Mutating a minibinder against a Stappia VapC toxin

The target is a type II toxin-antitoxin system VapC family toxin from Stappia.

Target sequence: MISGRVYLDANVFIVLAEGQLDARRAPLTHFVAGCASVDQLRPCTCEITLAELLVRPFRDGNDRLVNMYSDWISSQSSWLDVGPVSREALYDAALLRQLHPSLKLPDAIHLSAALGFECRYFLTFDSRLPSNVSLAASRHRRGGKPVELKVEAPTQSVVDFLLDTPQ

Starting binder sequence: MKLTPEERERIEKRIERIDDAMLLLINNYINIMAPGSGSRSPEEKRALHRLFREAYDELEEIMAELMEALEESR

The predicted pose of the binder on its target:
């Protein structure tokens, strides 16, 4: 059985929940709803996403968003797989930064977490990230095969493509 | 024709309420679809997804109409 996980960067959650009048919100909503209906595709992220999401709601005193983000970015999330930042992810993050010197550490951790989930797609609105990320097989990457990750903006066409993948 | 300040504020409040409803709709939908709520058939899941999409799309159309009204008043 093919495990279909799609990694969501922190800015995706911000647009989904706080993107009032933002045209990018509808494709994201369609993606999340579609994943819940098809059972073969699961959104995922890592625990540092919570820290990124909570800054503005804490500053603004928005308890509703604090609670919603806390429920979403949790090991108990109803719709989202949330993983820790493992030592393997830290090794991969360092390798990614060596290969992509302009890559900031939080971005490298997100990308390495996506590799750890065995994601093929990483959704973000940050166009400065590399459009394709791969790491060669190594002793810390079990399975022995190169791992490849495609970095895409979650436009409607990308969302439709991802949801139409047969399971 | 221009909107009065009162008319503009009324439209802005409706936009805010619809935006809140759209977020509530998706959040409630994902909780209803959670695996721990028991197994649903693929047909049941497709029906629930269709109902969600119809409701969301209707709210989105209303939102677009209200946004257009604000733009025309500028």
């Amino acid at each position: 059985m093919i495990s279909g996980r799609v990694y969501l960067d922190a800015n995706v959650f911000i647009v989904l929940a706080e993107g009032q009048l933002d045209a990018r919100r509808a494709p994201l909503t369609h993606f999340v709803a579609g994943c819940a209906s098809v059972d073969q595709l699961r959104p995922c992220t890592c625990e540092i996403t919570l820290a990124e999401l909570l800054v503005r709601p804490f500053r603004d005193g928005n308890d509703r968003l604090v609670n919603m983000y806390s429920d979403w970015i949790s090991s108990q999330s109803s719709w989202l797989d949330v993983g820790p930042v493992s030592r393997e992810a830290l090794y991969d993050a360092a390798l990614l930064r060596q290969l992509h010197p302009s890559l900031k550490l939080p971005d490298a951790i997100h990308l390495s977490a996506a590799l750890g989930f065995e994601c093929r797609y990483f959704l973000t609105f940050d166009s400065r990230l590399p459009s394709n990320v791969s790491l060669a097989a190594s002793r810390h990457r079990r399975g022995g095969k190169p791992v490849e990750l495609k970095v895409e903006a979650p436009t409607q066409s990308v969302v439709d493509f991802l949801l139409d993948t047969p399971q | 024709m221009k909107l009065t300040p009162e008319e503009r504020e009324r439209i802005e409040k409706r936009i805010e309420r619809i935006d809140d409803a759209m977020l509530l709709l998706i959040n409630n939908y994902i909780n209803i679809m959670a695996p721990g709520s028991g197994s649903r058939s693929p047909e049941e899941k497709r029906a629930l997804h269709r109902l969600f999409r119809e409701a969301y799309d209707e709210l989105e159309e209303i939102m677009a109409e209200l946004m257009e009204a604000l733009e025309e008043s500028r």

All structures here are computed rather than measured, so every effect on binding is a prediction.

1. The first round mutates the binder from K to S at position 45, F to Q at 52 and E to Y at 60. The predicted effect is much weaker binding than that of the template, the best design so far. Originally K45 forms a salt bridge with target D39, F52 lies against target T29 and A33, and E60 grazes target A26. The variant cannot be placed reliably; losing both a charge pair and a hydrophobic contact is a plausible cause.

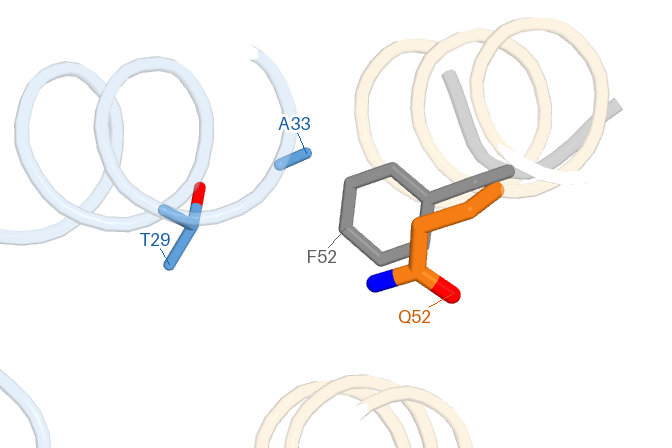
F to Q at position 52 beside target T29 and A33, with the old side chain gray, the new one orange and target residues blue. Here and below, any dashes link polar atoms that lie close in one sampled model; the description keeps to bonds found in a majority of the models.

2. A variant with Y to V at position 29, R to E at 53 and D to Y at 57 is compared with the template, and its predicted binding is far worse. In the template, Y29 hydrogen-bonds to the backbone of target A33, while R53 and, marginally, D57 touch target H30. Valine cannot make that hydrogen bond, but with no dependable model of the complex, the three effects remain unresolved.

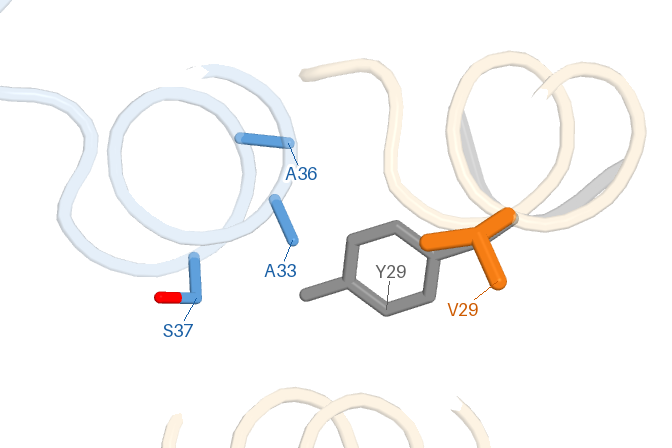
Y to V at position 29, with target A33, A36 and S37.

3. For I to V at position 30, the predicted binding outlook is positive. Both side chains rest against target W79, so the contacts do not explain the gain. Valine, one carbon smaller, may fit more easily beside the indole ring. The mutation enters the template.

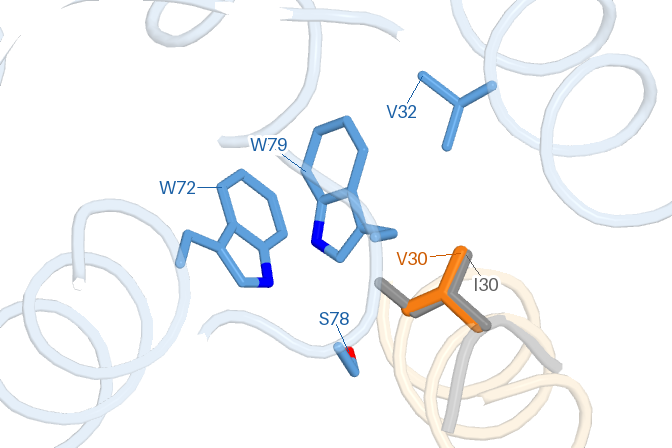
I to V at position 30, with target V32, W72, S78 and W79.

4. In models of the complex, the variant with D to Y at position 19 binds far less favorably than the template. Aspartate touches target Q20 and forms a salt bridge with target R25. Tyrosine touches both but has no charge to complement the arginine, which probably contributes to the loss. Farther along the first helix, binder Y29 loses its hydrogen bond.

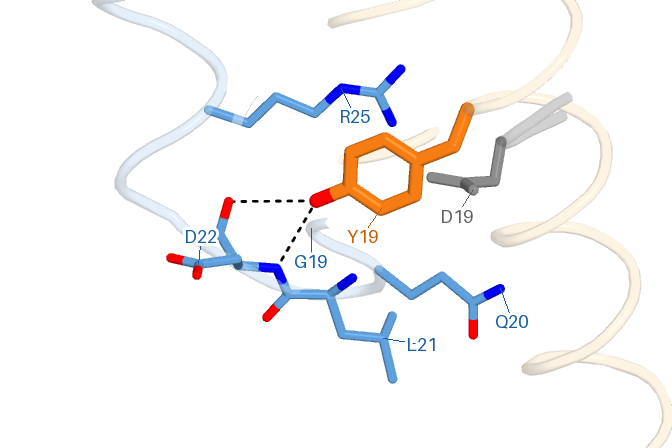
D to Y at position 19, with target Q20, L21 and R25.

5. The predicted effect of Y to L at position 29 is much weaker binding. Leucine has no hydroxyl for the backbone of target A33 and hardly reaches that residue. Binder I26, K45 and R53 also lose their respective contacts with target A33, D39 and H30, suggesting that the tyrosine helps seat both helices.

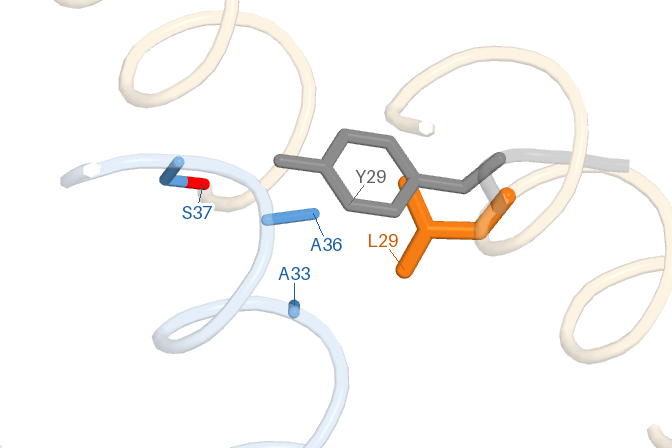
Y to L at position 29, with target A33, A36 and S37.

6. Set against the template, the variant with N to T at position 31 is predicted to bind worse. Asparagine hydrogen-bonds to S78 in a target loop, whereas threonine only brushes it. Threonine is also polar, but is probably too short to make the same bond.

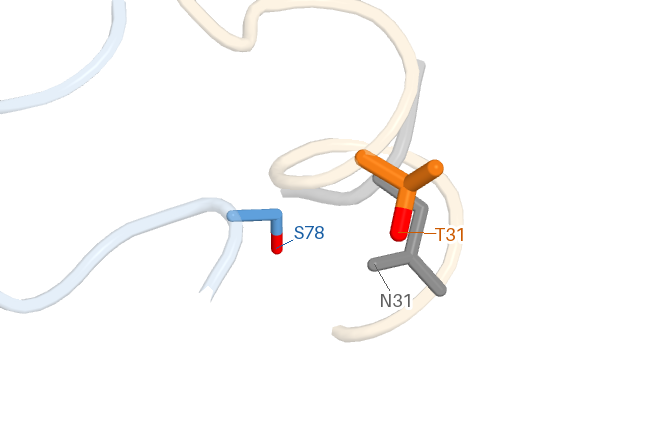
N to T at position 31, with target S78.

7. The computed binding outlook for I to L at position 26 is positive. Isoleucine, in the first helix, contacts target T29, V32 and A33; leucine keeps T29 and exchanges the others for target L16. Binder Y29 also gains contact with target A36. Moving the branch one carbon outward may suit this largely nonpolar surface. L26 is carried forward.

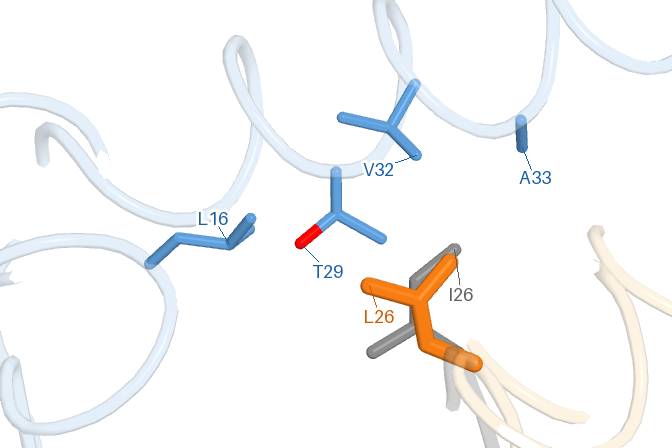
I to L at position 26, with target L16, T29, V32 and A33.

8. Modeled with the target, a variant with H to V at position 49, R to N at 53 and A to Y at 64 binds more favorably and becomes the template. All three sit in the second helix. V49 retains target A33 and S37 but not G34, and N53 gives up arginine's hydrogen bond to target H30. Y64 reaches target L21, where alanine has no lasting contact. Binder Y56 and D57 gain hydrogen bonds to target R25 and H30, respectively. Covering a leucine with an aromatic ring may help, but no single mutation can be credited.

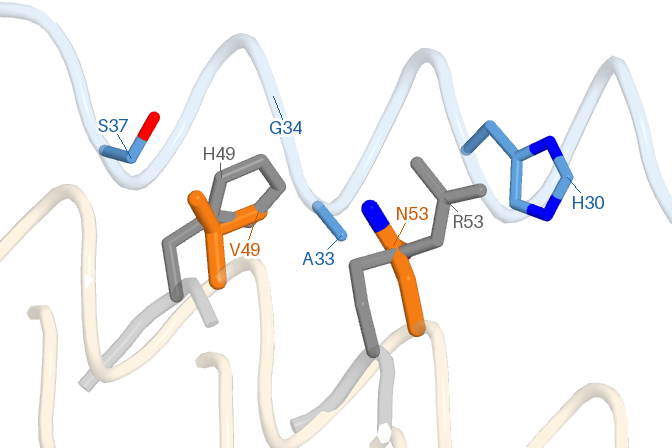
H to V at position 49 and R to N at 53, with target H30, A33, G34 and S37.

9. The expected effect of N to M at position 27 is much weaker binding. A hydrogen bond to target W72 gives way to simple packing. Binder L26 shifts from target L16 to V32 and A33, and binder Y29 bonds to target S37 instead of the A33 backbone. Although tryptophan is largely hydrophobic, it seems to favor a compact polar partner here.

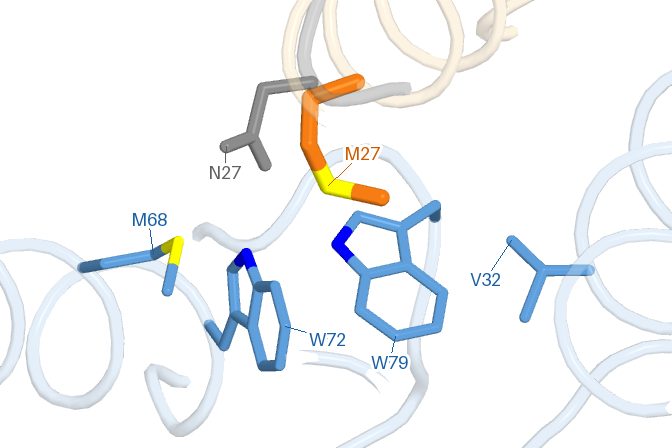
N to M at position 27, with target V32, M68, W72 and W79.

10. The mutation D to Y at position 19 is assessed on the current template, and its predicted binding is far worse. Tyrosine hydrogen-bonds to the target backbone from L16 to G19, but the salt bridge to target R25 disappears, as do binder K45's salt bridge and Y29's hydrogen bond. The new local bonds apparently cannot repay those losses.

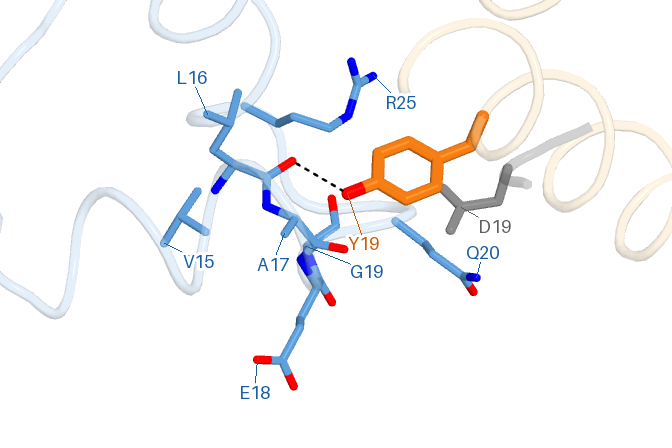
D to Y at position 19, with target V15 through Q20 and R25.

11. For Y to H at position 56, the predicted binding outlook is neutral, and the template keeps tyrosine. Histidine still lies against target T29 but lacks tyrosine's hydrogen bonds to target R25 and T29. Ring packing may matter more than those bonds, or binder L23's regained contact with target A17 may compensate.

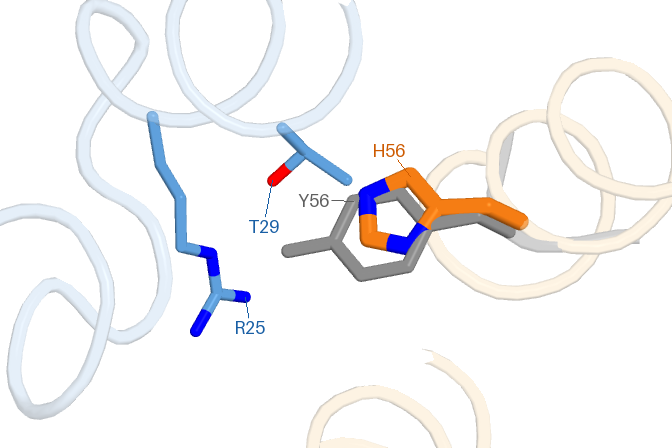
Y to H at position 56, with target R25 and T29.

12. As modeled, a variant with L to Y at position 23, F to W at 52 and Y to I at 56 binds far less favorably than the template. Beforehand, L23 meets target M68 and W72, while F52 and Y56 share target T29. No trustworthy arrangement emerges for the variant. Larger side chains at 23 and 52 may crowd the interface, though neither is tested alone.

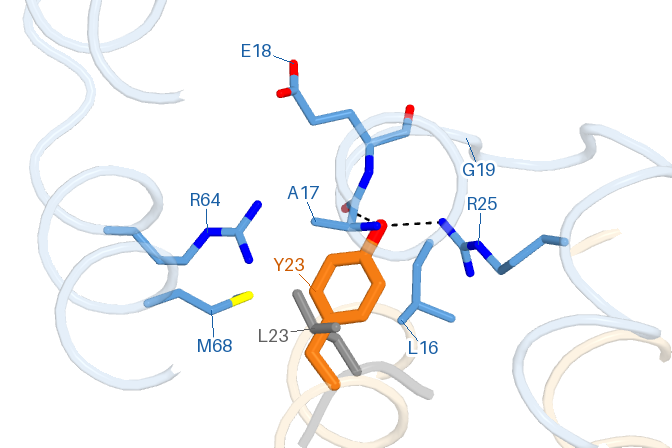
L to Y at position 23, with target L16, A17, R25, R64 and M68.

13. The predicted effect of V to I at position 30, D to F at 57 and E to Q at 60 is much weaker binding. I30 keeps contact with target W79, and Q60 remains peripheral. F57 leans on target H30 without aspartate's hydrogen bond, and binder Y29 loses its bond too. These losses may add to the cost of reversing round 3.

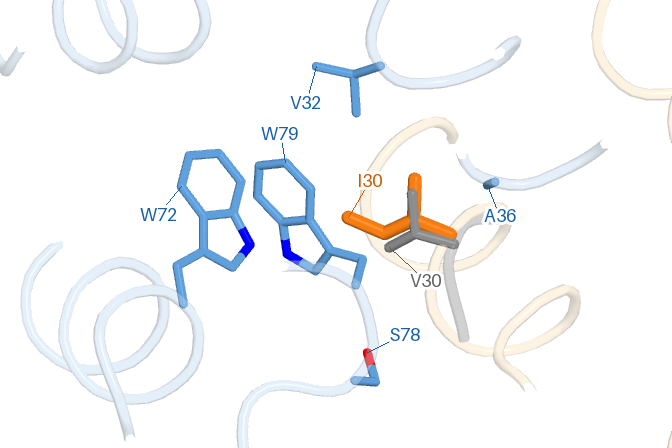
V to I at position 30, with target V32, A36, W72 and W79.

14. Compared with the template, the variant with D to E at position 57 is predicted to bind far worse. The charge is unchanged, yet glutamate loses the hydrogen bond to target H30 and finds no stable partner. Binder Y29 loses its hydrogen bond, and binder M33 and K45 leave target S37. One extra methylene seems enough to spoil the geometry.

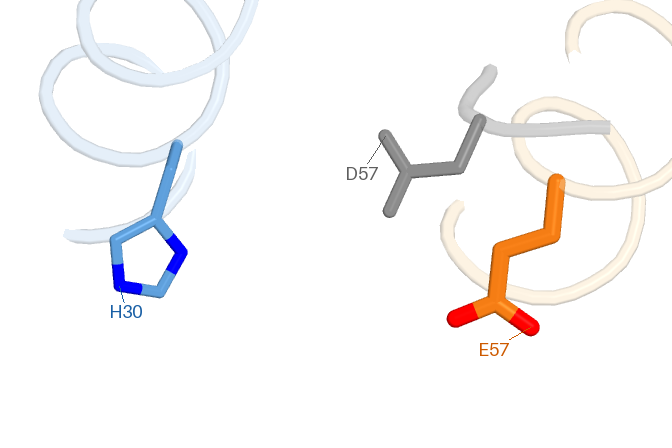
D to E at position 57, with target H30.

15. For Y to L at position 29 on the current template, the computed binding outlook is strongly negative. Leucine now packs against target A33 but still cannot bond to its backbone. Binder Y56 also loses its bond to target R25, and binder Y64 leaves target L21. With round 5, this suggests that nonpolar contact alone is insufficient here.

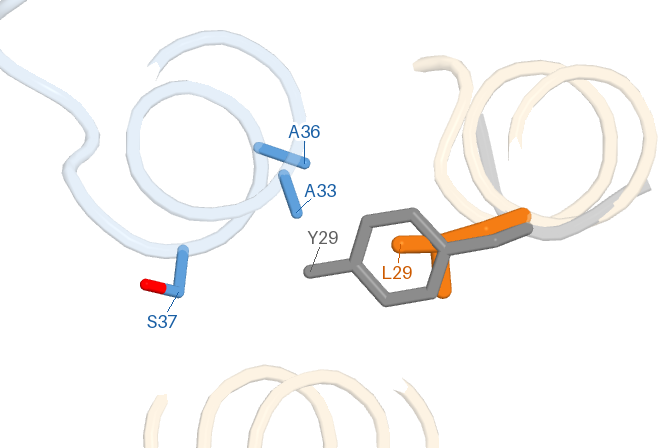
Y to L at position 29, beside target A33, A36 and S37.

16. In the models, the variant with N to Y at position 27 binds far less favorably than the template. The asparagine that bonds to target W72 is gone, and the binder's placement becomes uncertain. As with methionine, a larger side chain may be unable to reproduce that close polar contact.

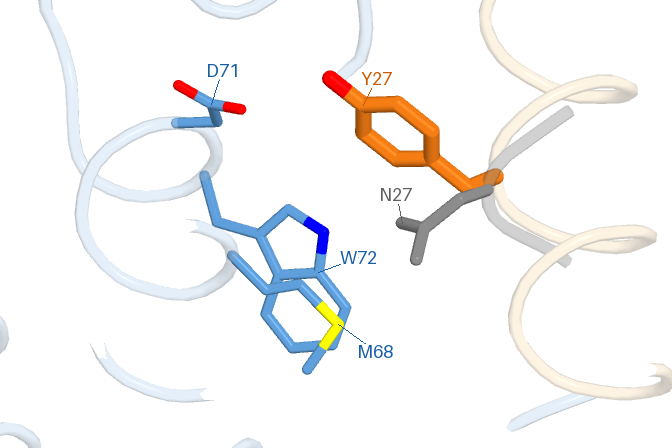
N to Y at position 27, with target M68, D71 and W72.

17. The predicted effect of V to I at position 30, P to N at 35 and E to R at 60 is weaker binding. I30 still meets target W79, N35 loses the loop proline's faint contact with target R42 and S78, and R60 settles against target A26. Binder Y56 loses its bond to target R25, and binder Y64 parts from target L21. Restoring isoleucine may contribute, but its share is unknown.

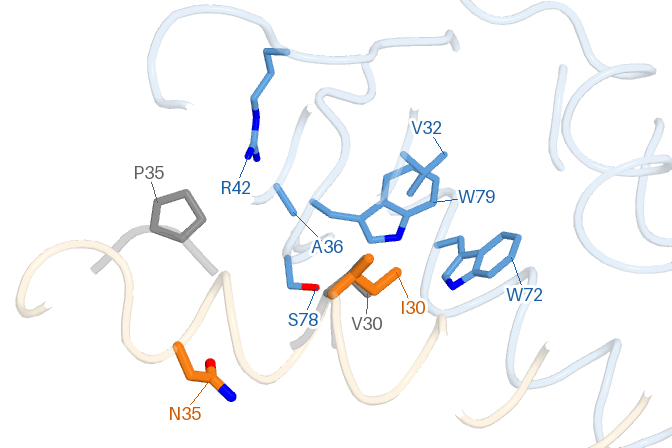
V to I at position 30 and P to N at 35, with target R42, S78 and W79.

The best design overall is the template from round 8, predicted to bind far better than the start, with a confidently modeled interface. It carries I to L at position 26, I to V at 30, H to V at 49, R to N at 53 and A to Y at 64.

Final binder sequence: MKLTPEERERIEKRIERIDDAMLLLLNNYVNIMAPGSGSRSPEEKRALVRLFNEAYDELEEIMYELMEALEESR

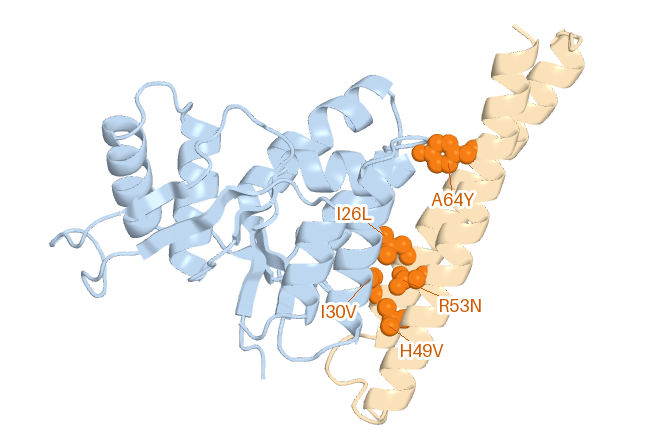
The final complex, with the target pale blue, the binder pale orange and side chains that differ from the start as orange spheres.

Against this target, the predictions favor hydrophobic packing combined with polar side chains of closely matched length. The best-supported polar positions are binder D19 for target R25, N27 for target W72, Y29 for the backbone of target A33, N31 for target S78 and D57 for target H30. Binder D20 and K45 add salt bridges to target R64 and D39, though neither is tested alone.

For packing, the models prefer leucine at 26, against target L16, and valine at 30, against target W79, to isoleucine at either site. They accept tyrosine or histidine at 56 beside target T29. Other contacts, whose separate contributions are unknown, place binder L23 on target M68 and W72, binder V49 and F52 on target A33, and binder M63, Y64 and M67 around target L21. The predictions argue against bulky replacements at 19 and 27, an aliphatic residue at 29, and even modest shortening at 31 or lengthening at 57.